# Changing a nanobody against a siderophore-interacting protein

The target is the siderophore-interacting protein C-terminal domain-containing protein from Bacteroidota.

Target sequence: MVGPKEKRISIFEKIITKTATIANVRPWNSGNISEVDLHLPQVDFSKWNKTPVIKCRTSAMHYTDYTPSMWDNNEHICTLYIDTSHSGKGSEWVKEIKENDTLNYIHIDFENHYPVEDKQLVFLGDQTAIGHFCALQQLASTNAKINGYICFNNQQTAEGFTKNCPWLPLETLTGYEETNQKTAQLLEQLEDKENCIFYIVGYAKMVVSIRKYLKSQGIAGEQIKSKGFWH

Starting nanobody, numbered sequentially along its chain: QVQLVESGGGMVQPGGSLRLSCAASGFSLFRHYMSWVRRAPGKGPEWVSTILEAFKIISYADSVKGRFTISRDNAKNTLYLQMNSLKPEDTALYYCARSVKADDIDSFDHWGQGTQVTVSS

This is the structural model for those sequences.
């Protein structure tokens, strides 16, 4: 009896990639997010002191960046939060993978994003930022002060976030239309604007808009850490 | 093989203290929701406390806040429940339980056998 065929990978891709194993796949009951556990036995997670970025093969010659979080150096497992709301290689890949499948990846890099001791950490993003914010929280101290908001395409995914990520104390928004108004409200509630770090992650136009607004309100550039994940 | 083994129960007078232990094997405590759940005689299970170390989440039932402290020792892969100012109503069989998600009670997938705590004069 012949087992399932391994998905074909070119000789070129074998040379430039490393392997991981899919340890688990958990689609949310509400909303368009799937959690994917990766087993990375050759990776030393103790060196992860900034937000990691793993470039994963989602189909032949197609690679997608994800931010792993919830990494555990004892089991060598970490978790990806994958947005499945769009038609594309990443969304289709997640629907087809299962436990014990091989995942090829190129490299693990790091964003220069990390929590800063004794500062208010403000997370501003959309549903593609879930993993990034979980990684920042994992790096943060037990006493870290975290607030902010996160934008979703629809109410079902926002409800899924509240149920699946209760550790992120972020207000949920639908769409991007209210981001500057919500940012203004957050700024008025802060006790000390100069003692904050703002992390702006997600849709590139949202990131640019929020960053521009914060600067117009006197927030210094070194207080803003931003990354556009998609256009 | 996932295994959870509780210990440290016993008889204690009101106002006394006990420390419960839960030795875990077959998985790391770090990335799982770990809870203490108790069952008093003739009653159903009552959630007591939960920890998720990866995200530094700790929570307690209102009935035990300020008296009980959940913690762990990573080197021993062991979960603890420090119980102070014990009351007769804390008398119960105490279980250590694991879950994958915190979003409903049915997500507990592994339980220990329990350890008995009896608070009486």

All structures and effects on binding here are computed predictions, not measurements.

1. The binder changes Tyr33→Ile and Leu52→Gly together seem to hurt predicted binding badly. Tyr33 in CDR1 and Leu52 in CDR2 both rest against the target's Trp167, and the mutant cannot be placed on the target reliably. Taking so much hydrophobic surface away from a tryptophan is a plausible cause. We keep the starting design.

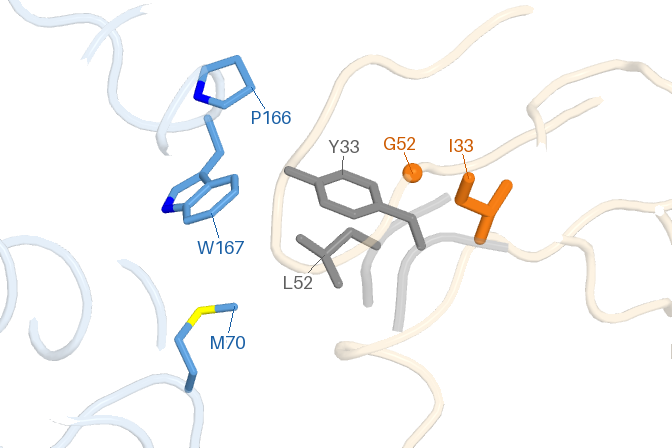
Tyr33→Ile and Leu52→Gly, with old side chains in gray, new ones in orange, and the target's Met70, Pro166 and Trp167 in blue. Here and below, any dashes link polar atoms that lie close in one sampled model; the text counts only contacts that most of the models share.

2. Assuming the binder acquires Arg31→Ile and Tyr33→Phe, we expect a far less stable complex. Arg31, in CDR1, forms a salt bridge with the target's Asp37, hydrogen-bonds to Thr79 and the Met70 backbone, and lies against Met70, Asp72 and Ile77. Isoleucine cannot make those polar bonds, which may be why no convincing complex emerges, although we cannot separate the two changes. Neither is kept.

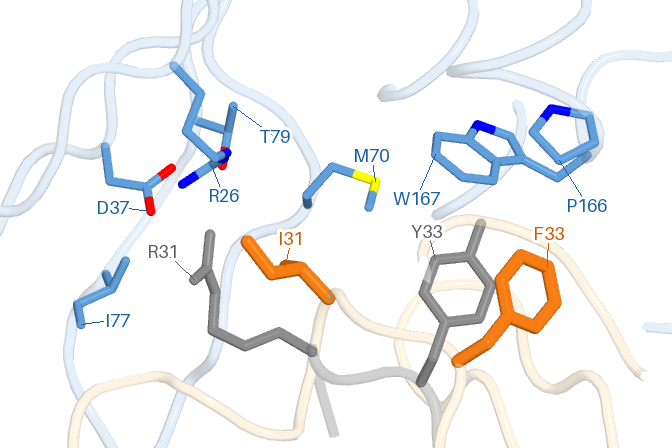
Arg31→Ile and Tyr33→Phe, with the target's Asp37, Met70, Thr79 and Trp167.

3. Taken as a pair, Ala54→Val and Val100→Trp appear to favor binding strongly in the model. In CDR2, Ala54 only grazes the target's Met70 and Gln138, whereas valine settles against both. In CDR3, Val100 hardly reaches the target's Arg26, whereas tryptophan lies against Arg26 and Met70 and hydrogen-bonds to Glu35. Both larger side chains probably fill unused space. Although the binder's Lys56 loses touch with the target's Ser141, this becomes the best design so far.

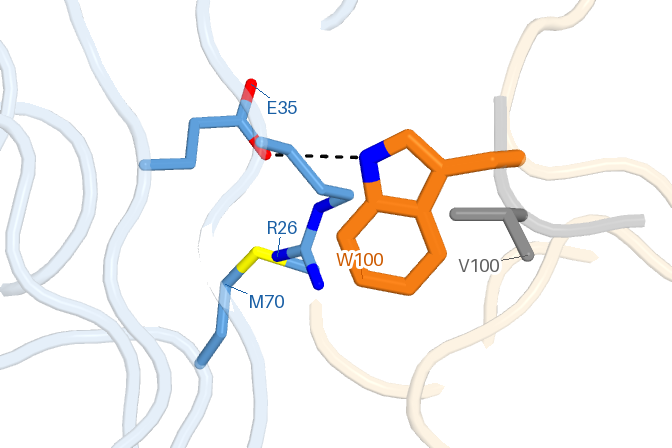
Val100→Trp, with the target's Arg26, Glu35 and Met70.

4. Added to that design, His32→Tyr and Lys101→Arg seem to help predicted binding. Neither side chain at binder position 32 holds a steady contact. Lys101, bonded to the target's Glu35 and Asn164 in the starting design, by now only brushes Asn29 and Asn164. Arginine recovers the Glu35 salt bridge and the Asn164 hydrogen bond, and also leans on Asn164. Its longer reach may outweigh the nearby positive charge of the target's Arg26. The binder's Arg31 loses its bond to the target's Met70 backbone, but both changes go forward.

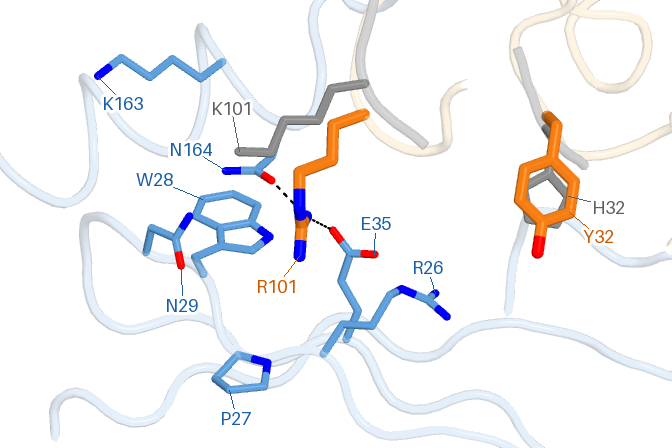
Lys101→Arg and His32→Tyr, with the target's Arg26, Asn29, Glu35 and Asn164.

5. If the binder takes on Arg31→Tyr and Phe55→Val, the complex is predicted to be much less stable. Phe55, in CDR2, sits among the target's Met70, Cys134, Gln137, Gln138 and Trp167, a patch that valine is probably too small to span. Tyrosine, meanwhile, lacks the charge to pair with the target's Asp37. Either loss could explain why the mutant finds no dependable placement, and we discard it.

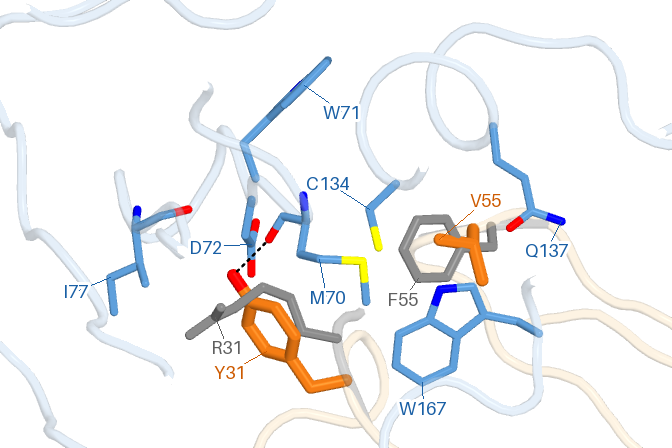
Arg31→Tyr and Phe55→Val, with the target's Met70, Asp72, Cys134 and Trp167.

6. Together, Lys56→Tyr and Ala102→Glu appear to disfavor modelled binding. Lys56, in CDR2, hydrogen-bonds to the target backbone at Gln138 and Ala140, while tyrosine keeps only the contact with Thr142. Binder position 102 has no lasting contact before or after. Elsewhere, the binder's Trp100 lets go of the target's Glu35 and Met70, the binder's Arg31 trades Met70 packing for a backbone bond, and its Tyr32 gains a bond to the target's Glu75. The losses apparently dominate, so the best design so far stands.

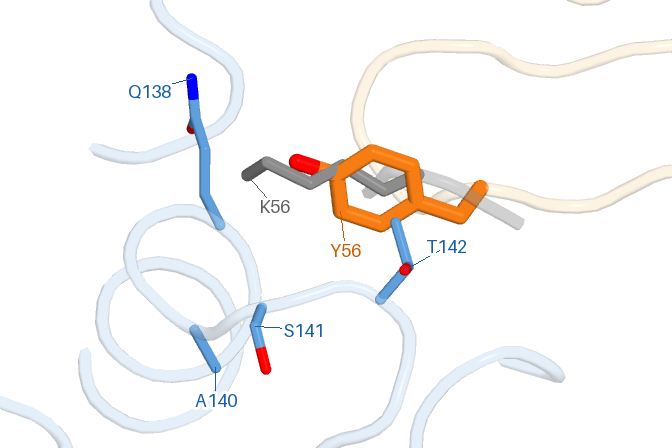
Lys56→Tyr, with the target's Gln138, Ala140, Ser141 and Thr142.

7. The Arg31→Leu and Val54→Tyr changes seem to hurt severely in the prediction. No trustworthy complex forms, so we reason from the old contacts. Leucine cannot replace arginine's bonds to the target's Asp37 and Thr79, and tyrosine may be too bulky where valine fits against the target's Met70 and Gln138. Both changes are dropped.

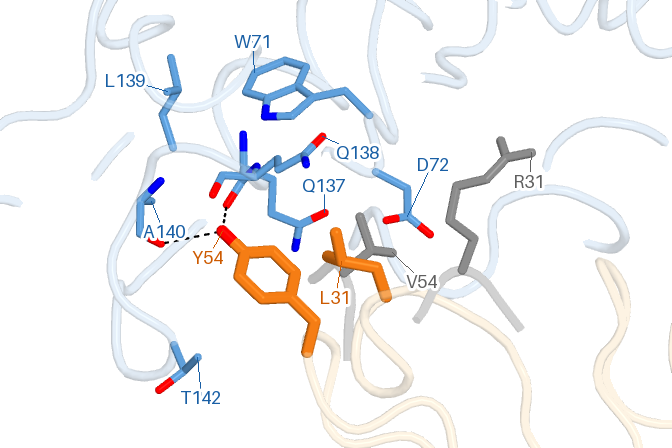
Arg31→Leu and Val54→Tyr, with the target's Trp71, Asp72, Gln137 and Gln138.

8. With Leu52→Ile and Lys56→Leu in the binder, we expect a less stable complex. Isoleucine still meets the target's Trp167, and the new leucine still meets its Thr142. What disappears is lysine's hydrogen bonding to the target backbone, as in mutant 6, which suggests that the amino group matters at position 56. We keep neither change.

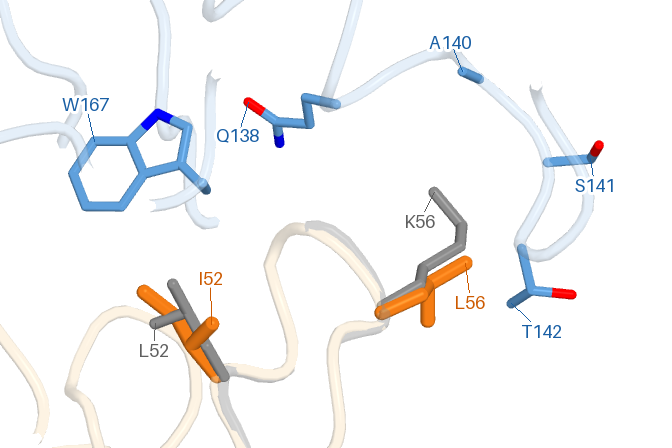
Lys56→Leu and Leu52→Ile, with the target's Gln138, Ala140, Thr142 and Trp167.

9. Taken together, Trp100→Val and Arg101→Lys appear to disfavor predicted binding strongly. These changes restore the original CDR3 while leaving the binder's Tyr32 and Val54 in place. Valine makes no steady contact and lysine only skims the target's Asn29 and Asn164, so neither holds Glu35. This supports the value of Trp100 and Arg101 as a pair, without ranking them, and both stay.

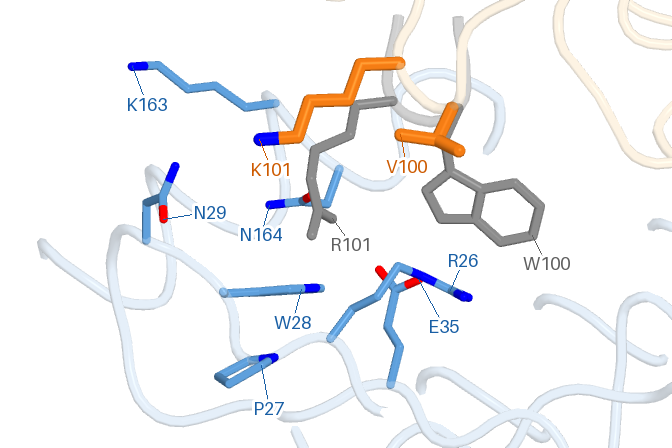
Arg101→Lys and Trp100→Val, with the target's Arg26, Asn29, Glu35 and Asn164.

10. The Tyr33→Phe and Ala102→Gly changes seem to help computed binding. Phenylalanine lies against the target's Pro166 and Trp167 just as tyrosine does, and glycine makes only a glancing contact with Pro166, so the contacts do not explain the gain. Since Phe33 is acceptable here, losing Arg31 looks the likelier problem in mutant 2. This is now the best design so far.

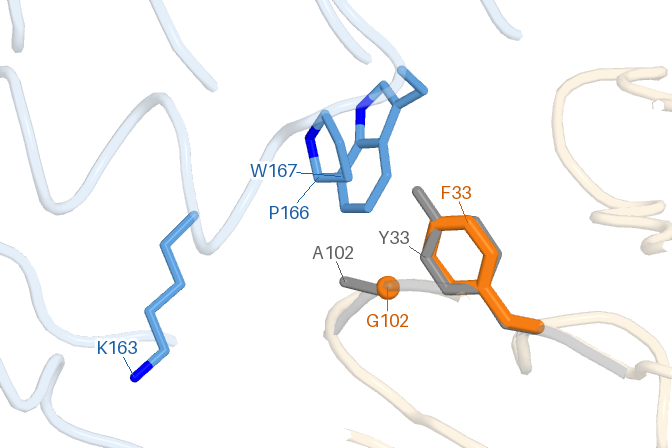
Tyr33→Phe and Ala102→Gly, with the target's Lys163, Pro166 and Trp167.

11. Assuming the binder acquires Phe30→Asn and Val54→Leu, the modelled complex is less stable. In CDR1, asparagine replaces the ring's packing against the target's Asp72 with a hydrogen bond. Leucine keeps the target's Met70 but loses Gln138. The binder's Ser28 gains a backbone hydrogen bond to the target's Glu75, and the binder's Arg31 again swaps packing for a bond to the target's Met70 backbone. The new bonds apparently do not repay the lost packing, so we set this mutant aside.

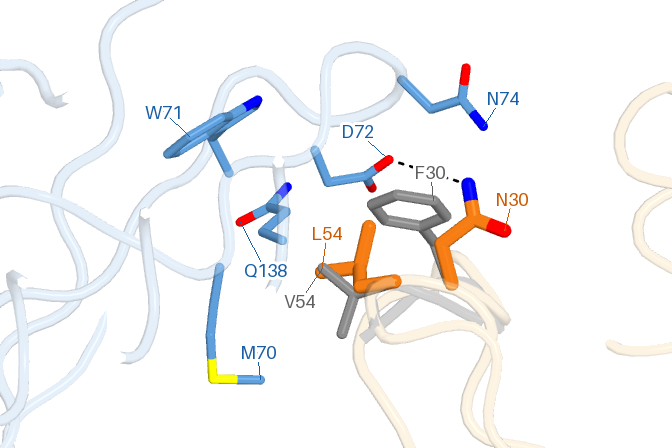
Val54→Leu and Phe30→Asn, with the target's Met70, Asp72 and Gln138.

12. In combination, Phe55→Asn and Arg101→Ile appear to weaken predicted binding greatly. Asparagine hydrogen-bonds to the target's Gln137 and still touches Trp167, but gives up Met70, Cys134 and Gln138. Isoleucine rests on the target's Lys163 and abandons Glu35 and Asn164. We have probably put a polar group where a broad ring fits, and a greasy one where charge is useful. Neither goes forward.

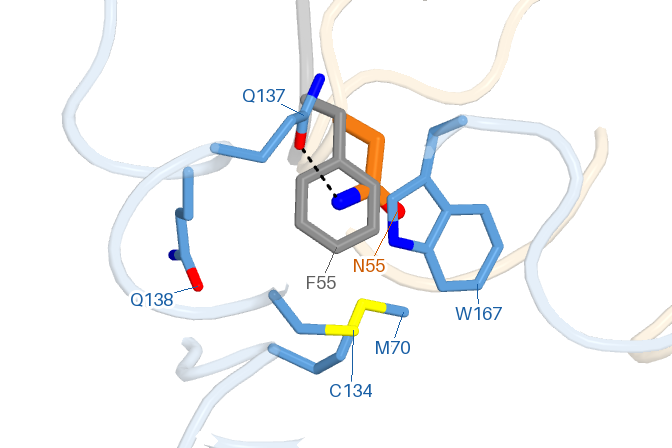
Phe55→Asn, with the target's Met70, Cys134, Gln137, Gln138 and Trp167.

13. The Phe30→Lys and Gly102→Leu changes seem to hurt in the model. Lysine lies against the target's Asp72 without forming a salt bridge, and leucine finds no steady partner. The binder's Ser28 and Arg31 gain the same hydrogen bonds as in mutant 11, but its Phe33 slips off the target's Pro166. Bulk at position 102 may disturb that corner, or the ring at 30 may be missed. The best design so far is unchanged.

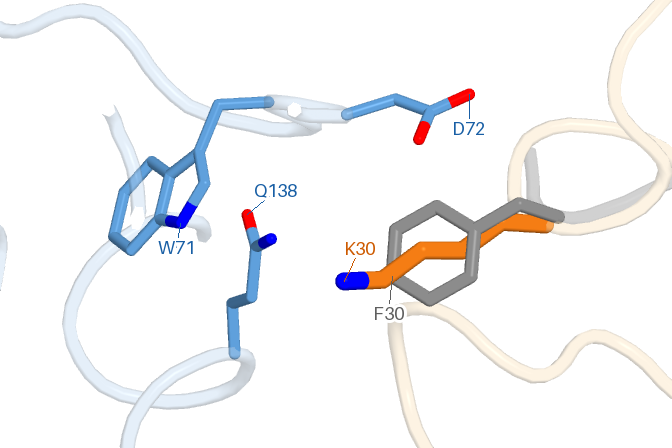
Phe30→Lys, with the target's Trp71, Asp72 and Gln138.

14. If the binder acquires Phe30→Val and Arg31→Met, we expect a far less stable complex. Valine scarcely reaches the target's Asp72. Methionine nestles against the target's Met70, Trp71 and Asp72, but the bonds to Asp37 and Thr79 are gone, and the binder's Trp100 loses the target's Glu35 and Met70. The binder's Lys56 and Ile58 gain backbone bonds to the target's Asn143, and Lys56 again touches the target's Ser141, apparently without making up the difference. We drop both changes.

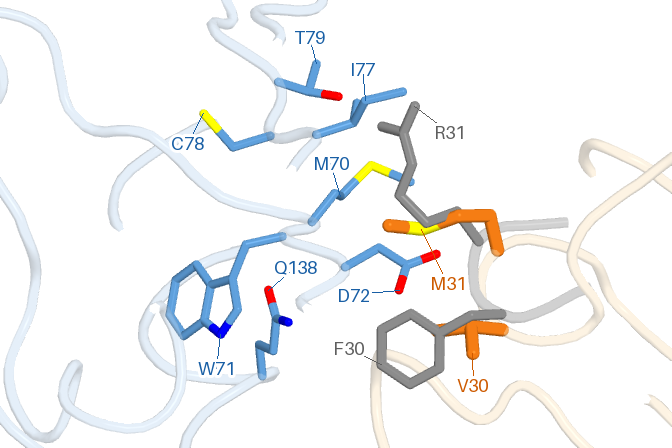
Arg31→Met and Phe30→Val, with the target's Met70, Trp71, Asp72 and Thr79.

The best design overall is mutant 10, which is predicted to bind far better than the start and has a confidently modelled interface. It carries His32→Tyr, Tyr33→Phe, Ala54→Val, Val100→Trp, Lys101→Arg and Ala102→Gly.

Final sequence: QVQLVESGGGMVQPGGSLRLSCAASGFSLFRYFMSWVRRAPGKGPEWVSTILEVFKIISYADSVKGRFTISRDNAKNTLYLQMNSLKPEDTALYYCARSWRGDDIDSFDHWGQGTQVTVSS

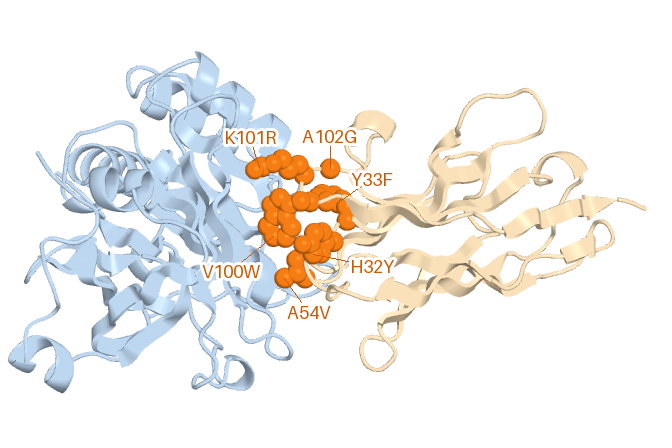
The whole final complex, with the target in pale blue, the binder in pale orange and side chains that differ from the start as orange spheres.

So what does this target want? The predictions favor positively charged hydrogen-bond donors on the binder: Arg31 for the target's Asp37 and Thr79, Lys56 for its backbone at Gln138 and Ala140, and Arg101 for its Glu35 and Asn164. They also favor hydrophobic cover, with the binder's Phe33, Leu52, Phe55 and Ile57 around the target's Trp167, and the binder's Val54, Phe55 and Trp100 around the target's Met70. The favored design keeps a ring at position 30 and a tiny residue at 102.

The predictions argue against uncharged replacements for the binder's Arg31, Lys56 or Arg101, against shrinking the rings at 30, 33, 55 or 100, and against going larger than valine at 54 or adding bulk at 102. Because every mutant carries paired changes, each of these single-position preferences remains an inference.